# A helical minibinder against ribosomal protein uL29

The starting design was a 94-residue minibinder with three helices. Its target was the large ribosomal subunit protein uL29 of Streptococcus thermophilus, and the prediction gave it no well-defined position on that protein. All structures and mutational effects described here were computed, not measured in the laboratory.

Target sequence: MKLEEIKKFVAELRGLSQEELAKKENELKKELFDLRFQAAAGQLDQTARLNEVKKQIARIKTVQSEIK

Starting binder sequence: SEEDEGATEEERADHRAIAAVIRAFIRSSTKAIKKVLKTAGKKRRVRVIDDLASELDVYIEIAEERKVSKDDIAYSKGQLDKFIALKEKVAKEQ

Predicted structure:
């Protein structure tokens, strides 16, 4: 979905402080772990969400590397 | 906040479950890497290995934040190093 939604998301990330970016990354890492845990237990119905969370973490890390 | 002091059996079980999920991810990732090395071109090999290494790196951070045992973290970091080394080797192939 999404090229325009991705650009908007990244622009919003660039407006965040390093502390706010770290908070958002940590929340997404927790969700990623929970989704992986559910998948390992055979309970995951949301494989698309797992991939989206991975992408969002990667985008946050890219923005973090741009802020010096 | 030293969560190791006063850790319950429930907290220790959570740490073991976290480690188990990470080990399962490492096993499935190793299988996926072996498959892509046999069936895909260089660019896809590098991309798949890099994606899996990046995800494992996130899981190692979580394990550290939740103070999973140092032995389990060290094992996971060793596996991450192997993924990174393999990515670099594949990236240098002609």
């Amino acid at each position: 979905m999404k090229l325009e939604e991705i650009k908007k998301f990244v622009a919003e990330l660039r407006g965040l402080s390093q502390e706010e970016l770290a908070k958002k990354e940590n929340e997404l890492k927790k969700e990623l772990f929970d989704l992986r845990f559910q998948a390992a237990a055979g309970q995951l119905d949301q494989t698309a969400r797992l991939n989206e969370v991975k992408k969002q973490i990667a985008r946050i890390k890219t923005v973090q590397s741009e802020i010096k | 906040s030293e969560e190791d002091e006063g850790a319950t059996e429930e907290e220790r079980a959570d740490h073991r479950a976290i480690a188990a999920v990470i080990r399962a991810f490492i096993r499935s990732s190793t299988k996926a890497i072996k498959k892509v090395l046999k069936t895909a071109g260089k660019k896809r090999r590098v991309r798949v290995i890099d994606d899996l290494a990046s995800e494992l790196d996130v899981y190692i951070e979580i394990a550290e934040e939740r103070k999973v045992s140092k032995d389990d973290i060290a094992y996971s970091k060793g596996q991450l190093d192997k993924f990174i080394a393999l990515k670099e080797k594949v990236a240098k192939e002609q």

## Y59F

Y59F, in the binder's second helix, left computed binding about the same. The mutation removed a hydroxyl and preserved the aromatic ring, but the binder still had no reliable placement, and the starting design was retained.

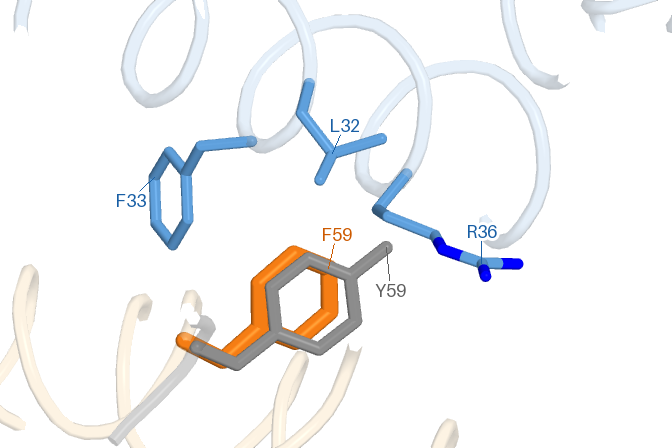
Y59F with target Leu32, Phe33 and Arg36, showing the old side chain in gray, the new one in orange and target residues in blue. Only one of the repeated predictions is pictured each time, with dashes for its possible hydrogen bonds; some don't hold up in repeat predictions, and the text doesn't count them.

## V58Q

With V58Q, computed binding probably went down. A compact hydrophobic side chain on the second helix became longer and polar, but neither version docked clearly enough to reveal a cause. The mutation was dropped.

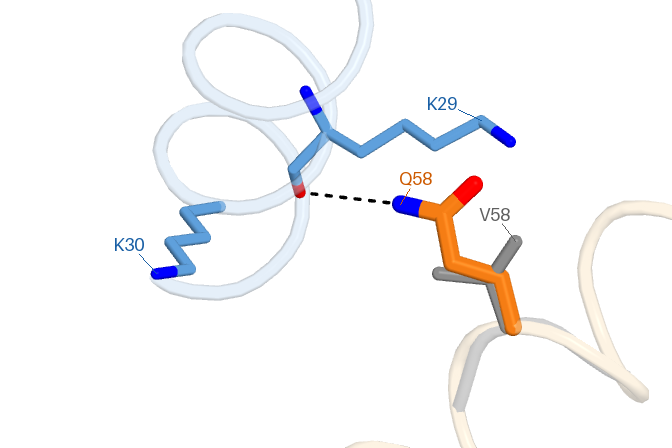
V58Q with target Lys29 and Lys30, the old binder superimposed on the new pose.

## E55R, Y59S, E61W and I62W

Together, E55R, Y59S, E61W and I62W lowered computed binding and were discarded. The second helix lost two negative charges and a tyrosine while gaining an arginine and two bulky tryptophans. No dependable interface emerged to explain the decline.

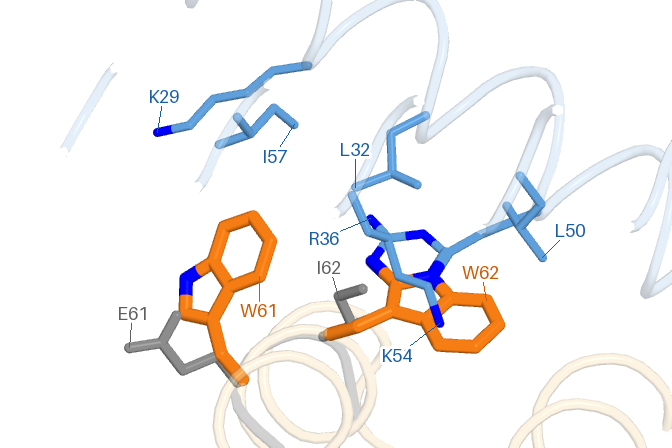
I62W and E61W with target Lys29, Leu32, Arg36, Leu50, Lys54 and Ile57, the old binder overlaid on the new pose.

## E55Y, Y59F, I62E and R66M

The combination E55Y, Y59F, I62E and R66M also sent computed binding down. It redistributed charged and hydrophobic groups along the second helix, but the placement stayed uncertain and no contact could be blamed. The starting design remained the best design so far.

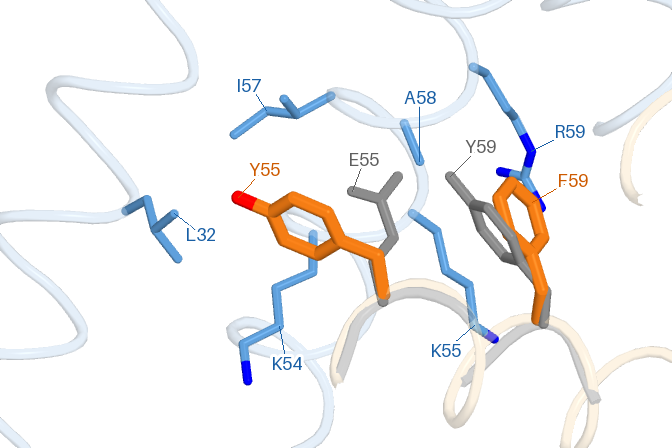
E55Y and Y59F with target Leu32, Lys54, Lys55, Ile57, Ala58 and Arg59, the old binder superimposed on the new pose.

## V58D and E93A

V58D and E93A made little difference to computed binding. Adding a carboxylate to the second helix and removing one from a loop near the C-terminus left the docking unresolved, and neither mutation was kept.

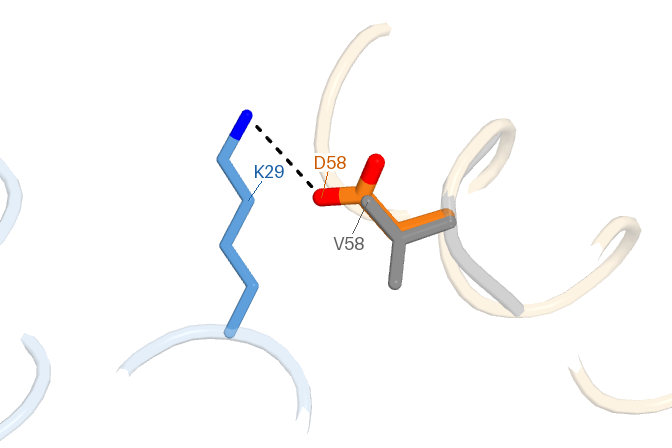
V58D with target Lys29, the old binder overlaid on the new pose.

## I18F, F25D, E55D and Y59F

For I18F, F25D, E55D and Y59F, computed binding probably fell. The first helix gained a ring at one position and traded one for a charge at another, while two second-helix side chains were trimmed. The variant lacked a credible interface to interpret and was set aside.

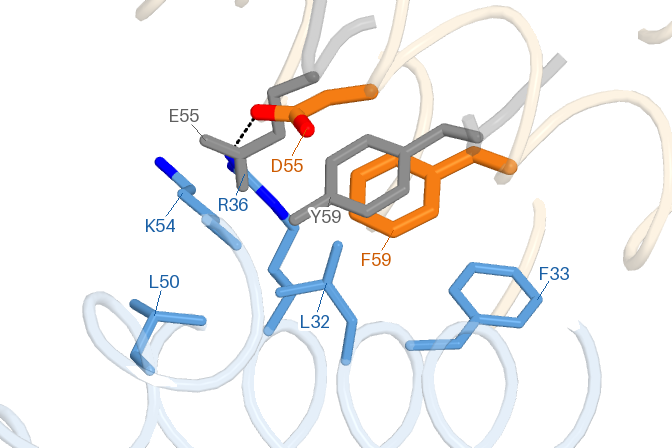
E55D and Y59F with target Leu32, Phe33, Arg36, Leu50 and Lys54.

## V21F, F25W, V58I and E61D

V21F, F25W, V58I and E61D held computed binding roughly level. Three enlarged hydrophobic side chains and a shortened acidic one did not settle the binder onto the target, so the starting design stayed.

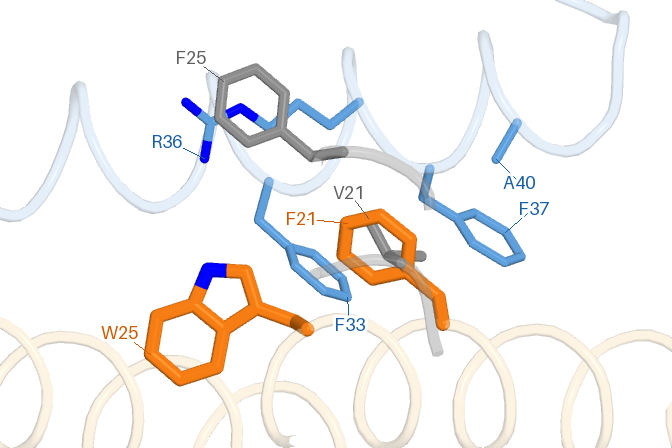
V21F and F25W with target Phe33, Arg36, Phe37 and Ala40.

## D14H

With D14H, in the first helix, computed binding went up sharply. The binder now adopted a well-defined pose in which its His14 lay against the target's Phe37. Aspartate is costly to strip of water and a poor partner for the face of a phenyl ring, whereas a mostly neutral imidazole can pack there, which plausibly explained the gain. This variant became the best design so far.

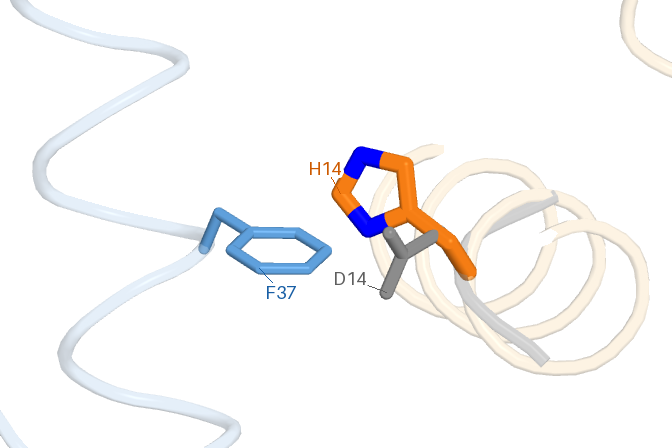
D14H with target Phe37, the old binder superimposed on the new pose.

## E55R and Y59I

E55R and Y59I drove computed binding far below that of the D14H design and were rejected. The binder's Glu55 had formed a salt bridge with target Arg36, while its Tyr59 had hydrogen-bonded to that arginine and rested against both it and target Phe33. Afterward the pose was no longer reliable. Reversing the charge and removing the phenol probably deprived the arginine of two partners, although their separate contributions were unknown.

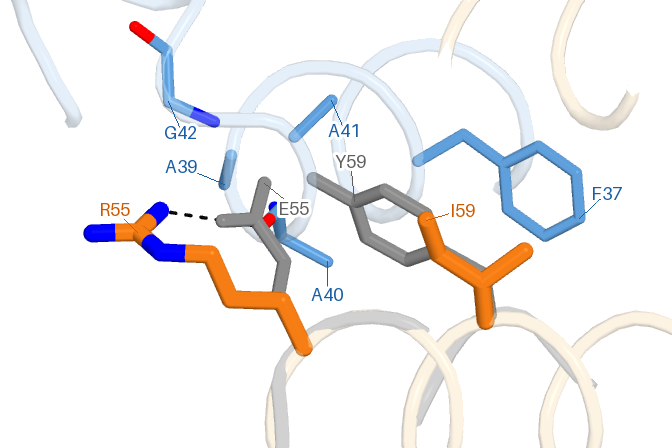
Y59I and E55R with target Phe37, Ala39, Ala40, Ala41 and Gly42, the old binder overlaid on the new pose.

## E9P

After E9P, computed binding hardly moved, and the mutation was not adopted. Neither residue at this first-helix position touched the target consistently. Elsewhere, binder Arg47 gained hydrogen bonds to target Thr62 and the backbone of target Ala58. These may have offset the loss of binder Ile18's contact with target Phe33 and of the salt bridges from binder Asp51 and Arg66 to target Lys61 and Asp34, respectively.

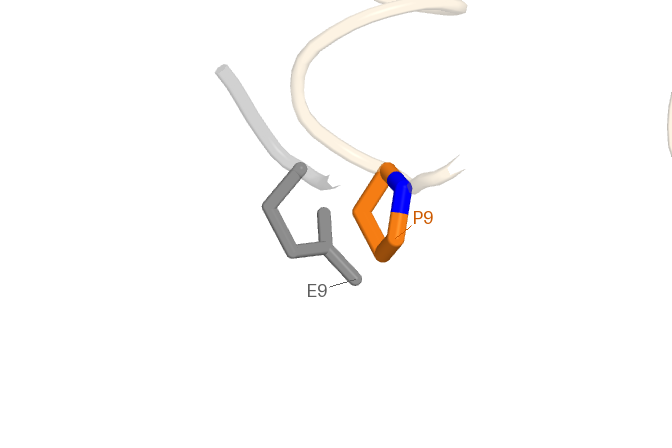
E9P, with no target residue near enough to be drawn.

## A17W, I18Y, V21Y and Y59M

A17W, I18Y, V21Y and Y59M brought a steep fall in computed binding. The binder's Ala17, Ile18 and Val21 had all nestled against target Phe37, the latter two also meeting target Phe33. The variant lost its defined placement and was dropped. Three large rings may have overcrowded this patch, and methionine could not reproduce the hydrogen bond from binder Tyr59 to target Arg36.

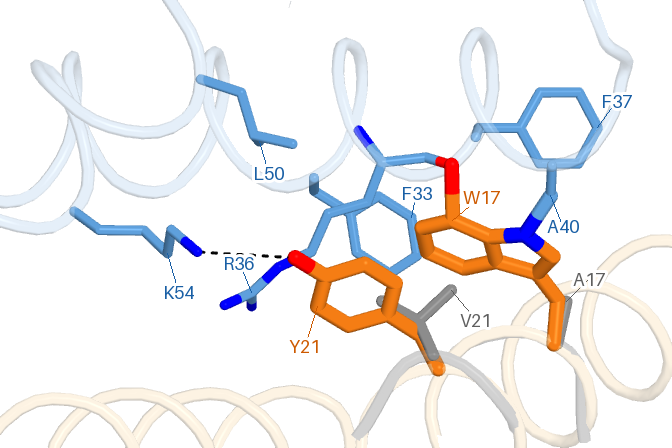
V21Y and A17W with target Phe33, Arg36, Phe37, Ala40, Leu50 and Lys54, the old binder superimposed on the new pose.

## S54E, V58I, I62V and L80A

With S54E, V58I, I62V and L80A, computed binding went far down, and none was kept. Binder position 54 exchanged a hydrogen bond to target Lys29 for a salt bridge to target Lys61. The new Ile58 still touched target Lys29 and also reached target Asn26, while binder Val62 preserved the contacts with target Lys30 and Phe33. Position 80, in the binder's third helix, stayed outside the interface.

Meanwhile, target Arg36 lost its packing against binder Val21 and Phe25 and its salt bridge with binder Glu55, which now leaned on target Lys29. This loosening around the arginine was a likely cause, though no single mutation could be held responsible.

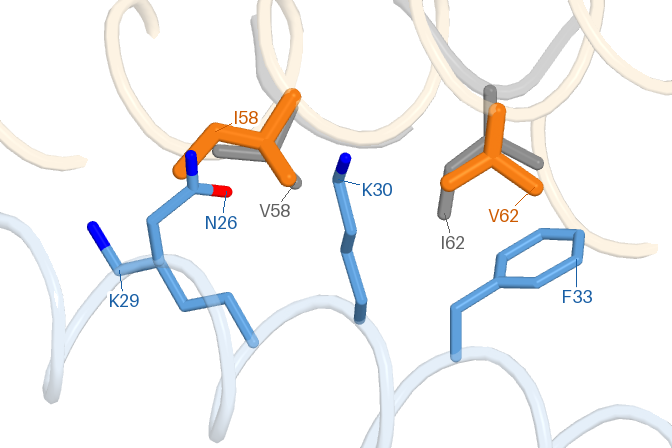
V58I and I62V with target Asn26, Lys29, Lys30 and Phe33.

## V21L

V21L alone reduced computed binding greatly, so valine stayed. Leucine touched the same target residues: Phe33, Arg36 and Phe37. However, binder Phe25 and Tyr59 both lost their packing against target Arg36, and the tyrosine's hydrogen bond disappeared. New contacts from binder Glu55 and Val58 to target Lys29 and Lys30, respectively, did not compensate. One extra carbon was apparently enough to disturb the fit of neighboring side chains.

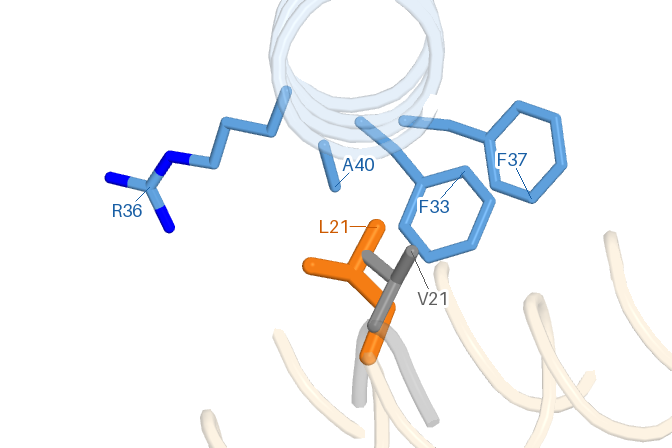
V21L with target Phe33, Arg36, Phe37 and Ala40.

## H15R and E64K

H15R and E64K raised computed binding and joined D14H in the best design so far. Neither position made a lasting contact with the target before or after, and the salt bridge between binder Arg66 and target Asp34 was lost. The binder became more positive, but the contacts did not explain the gain.

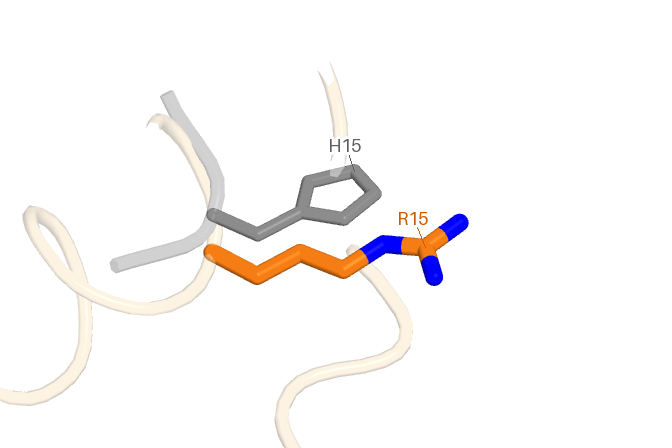
H15R, with no target residue close enough to appear.

## I18V, S28E, I84L and E88A

When I18V, S28E, I84L and E88A were added, computed binding went up slightly, and all four were carried forward. Binder Val18 maintained isoleucine's contacts with target Phe33 and Phe37. Where serine had made no stable contact, binder Glu28 formed a salt bridge with target Arg36, and the bridge from binder Arg66 to target Asp34 returned. The two third-helix positions remained off the interface. The added charge pairs may have helped, but no mutation was tested separately.

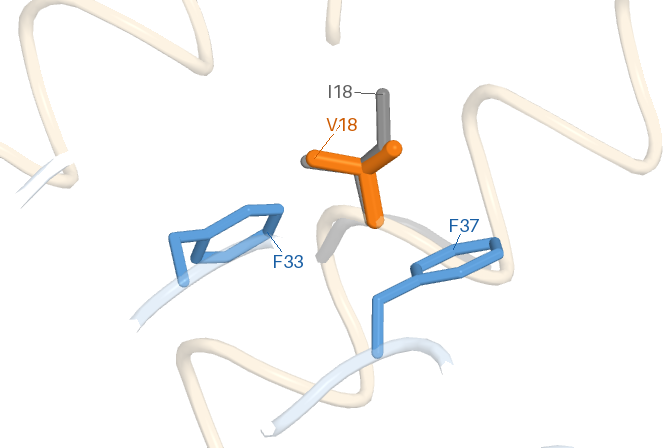
I18V with target Phe33 and Phe37.

## F25Q, D51W, S54Q and V58H

F25Q, D51W, S54Q and V58H pulled computed binding down heavily and were discarded. Previously, binder Phe25 had lain against target Arg36, and binder Asp51 had paired with target Lys61. Target Lys29 had been held by a hydrogen bond to binder Ser54 and by packing against binder Val58. The variant could no longer be placed with confidence, perhaps because these supports were all altered at once.

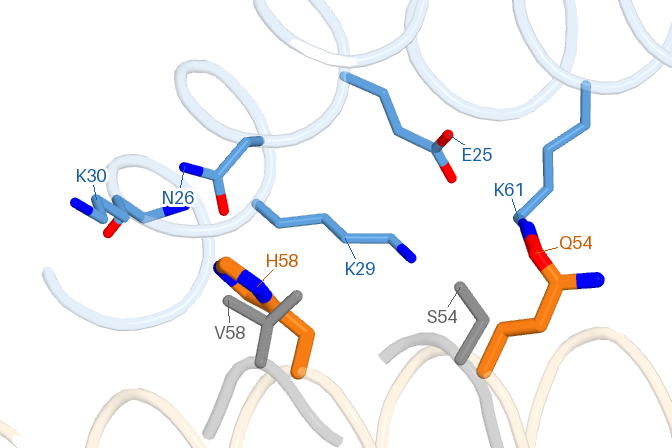
V58H and S54Q with target Glu25, Asn26, Lys29, Lys30 and Lys61.

## V18T

Under V18T, computed binding was essentially unchanged, and valine was retained. The similarly shaped but more polar threonine kept the contact with target Phe33 and gave up that with target Phe37. Binder Glu28 lost its bridge to target Arg36, and binder Asp51 its packing against target Lys61. In possible compensation, binder Asp50 and Ser54 made polar contacts with that lysine, and binder Glu61 paired with target Lys30.

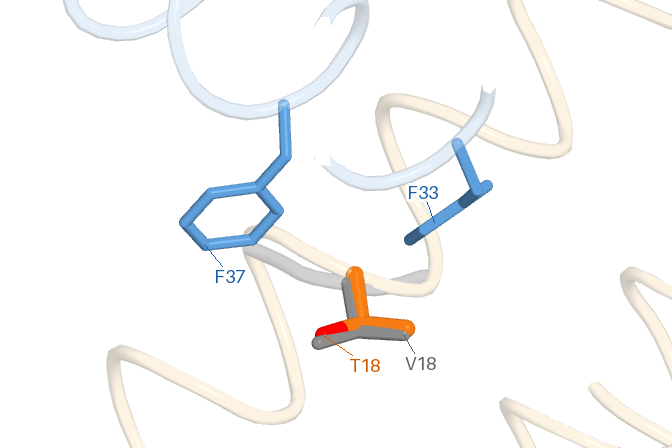
V18T with target Phe33 and Phe37.

## R47D and D51E

With R47D and D51E, computed binding went down, and the pair was rejected. Binder Arg47 had hydrogen-bonded to the backbone of target Ala58, whereas the short aspartate made no persistent contact. Binder Glu51 touched target Ala58 and Lys61 but lacked its predecessor's salt bridge to the lysine. Binder Val18 and Ile62 also separated from target Phe37 and Lys30, respectively. These losses seemingly outweighed new polar contacts with the target's Glu25, Lys54 and Lys61.

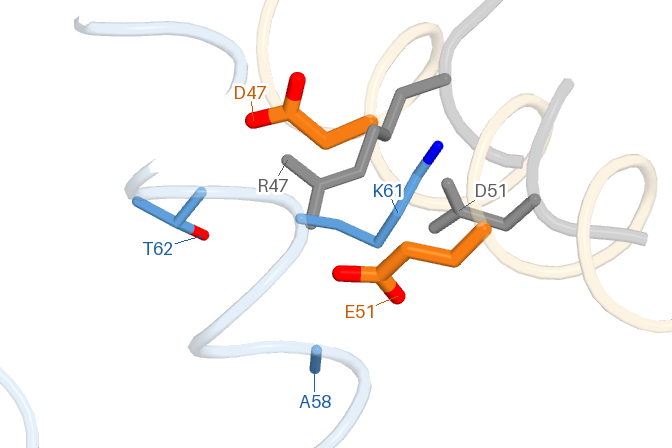
D51E and R47D with target Ala58, Lys61 and Thr62.

## The resulting design and what uL29 favors

The best design overall carried D14H, H15R, I18V, S28E, E64K, I84L and E88A. Its computed binding was far above that of the start, and its interface was predicted with confidence.

Final binder sequence: SEEDEGATEEERAHRRAVAAVIRAFIRESTKAIKKVLKTAGKKRRVRVIDDLASELDVYIEIAKERKVSKDDIAYSKGQLDKFLALKAKVAKEQ

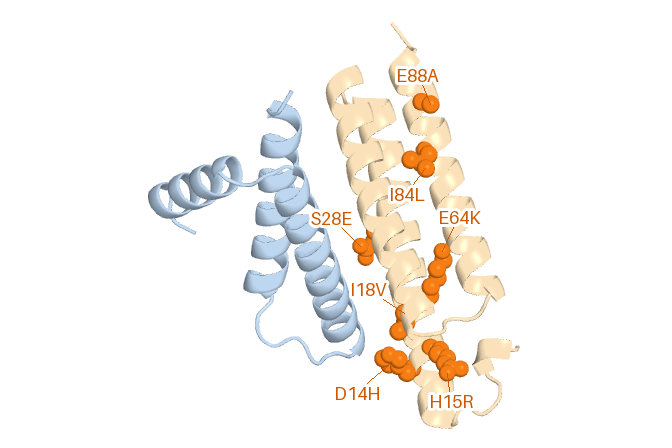
The whole final complex, with the target in pale blue, the binder in pale orange and side chains that differ from the start as orange spheres.

The predictions favored a close-fitting cover for the target's Phe33 and Phe37. On the binder, this meant histidine rather than aspartate at position 14, compact side chains at Ala17, Val18 and Val21, and further hydrophobic packing from Ile22 and Ile62. They also favored surrounding target Arg36 with rings and carboxylates, supplied by binder Phe25, Tyr59, Glu55 and, less critically, Glu28.

Along the second helix, binder Ser54 and Val58 held target Lys29, and binder Arg47 reached the target backbone. Binder Asp51, Glu65 and Arg66 offered opposite charges to target Lys61, Lys30 and Asp34, respectively, although some of these bridges came and went with little apparent cost.

The predictions argued against extra bulk facing the two target phenylalanines, even leucine at binder position 21, and against the paired acidic mutations at positions 47 and 51. Above all, they disfavored disturbing binder Phe25, Glu55 or Tyr59 around target Arg36: every large fall in computed binding involved replacing at least one of these residues or losing its contact with that arginine.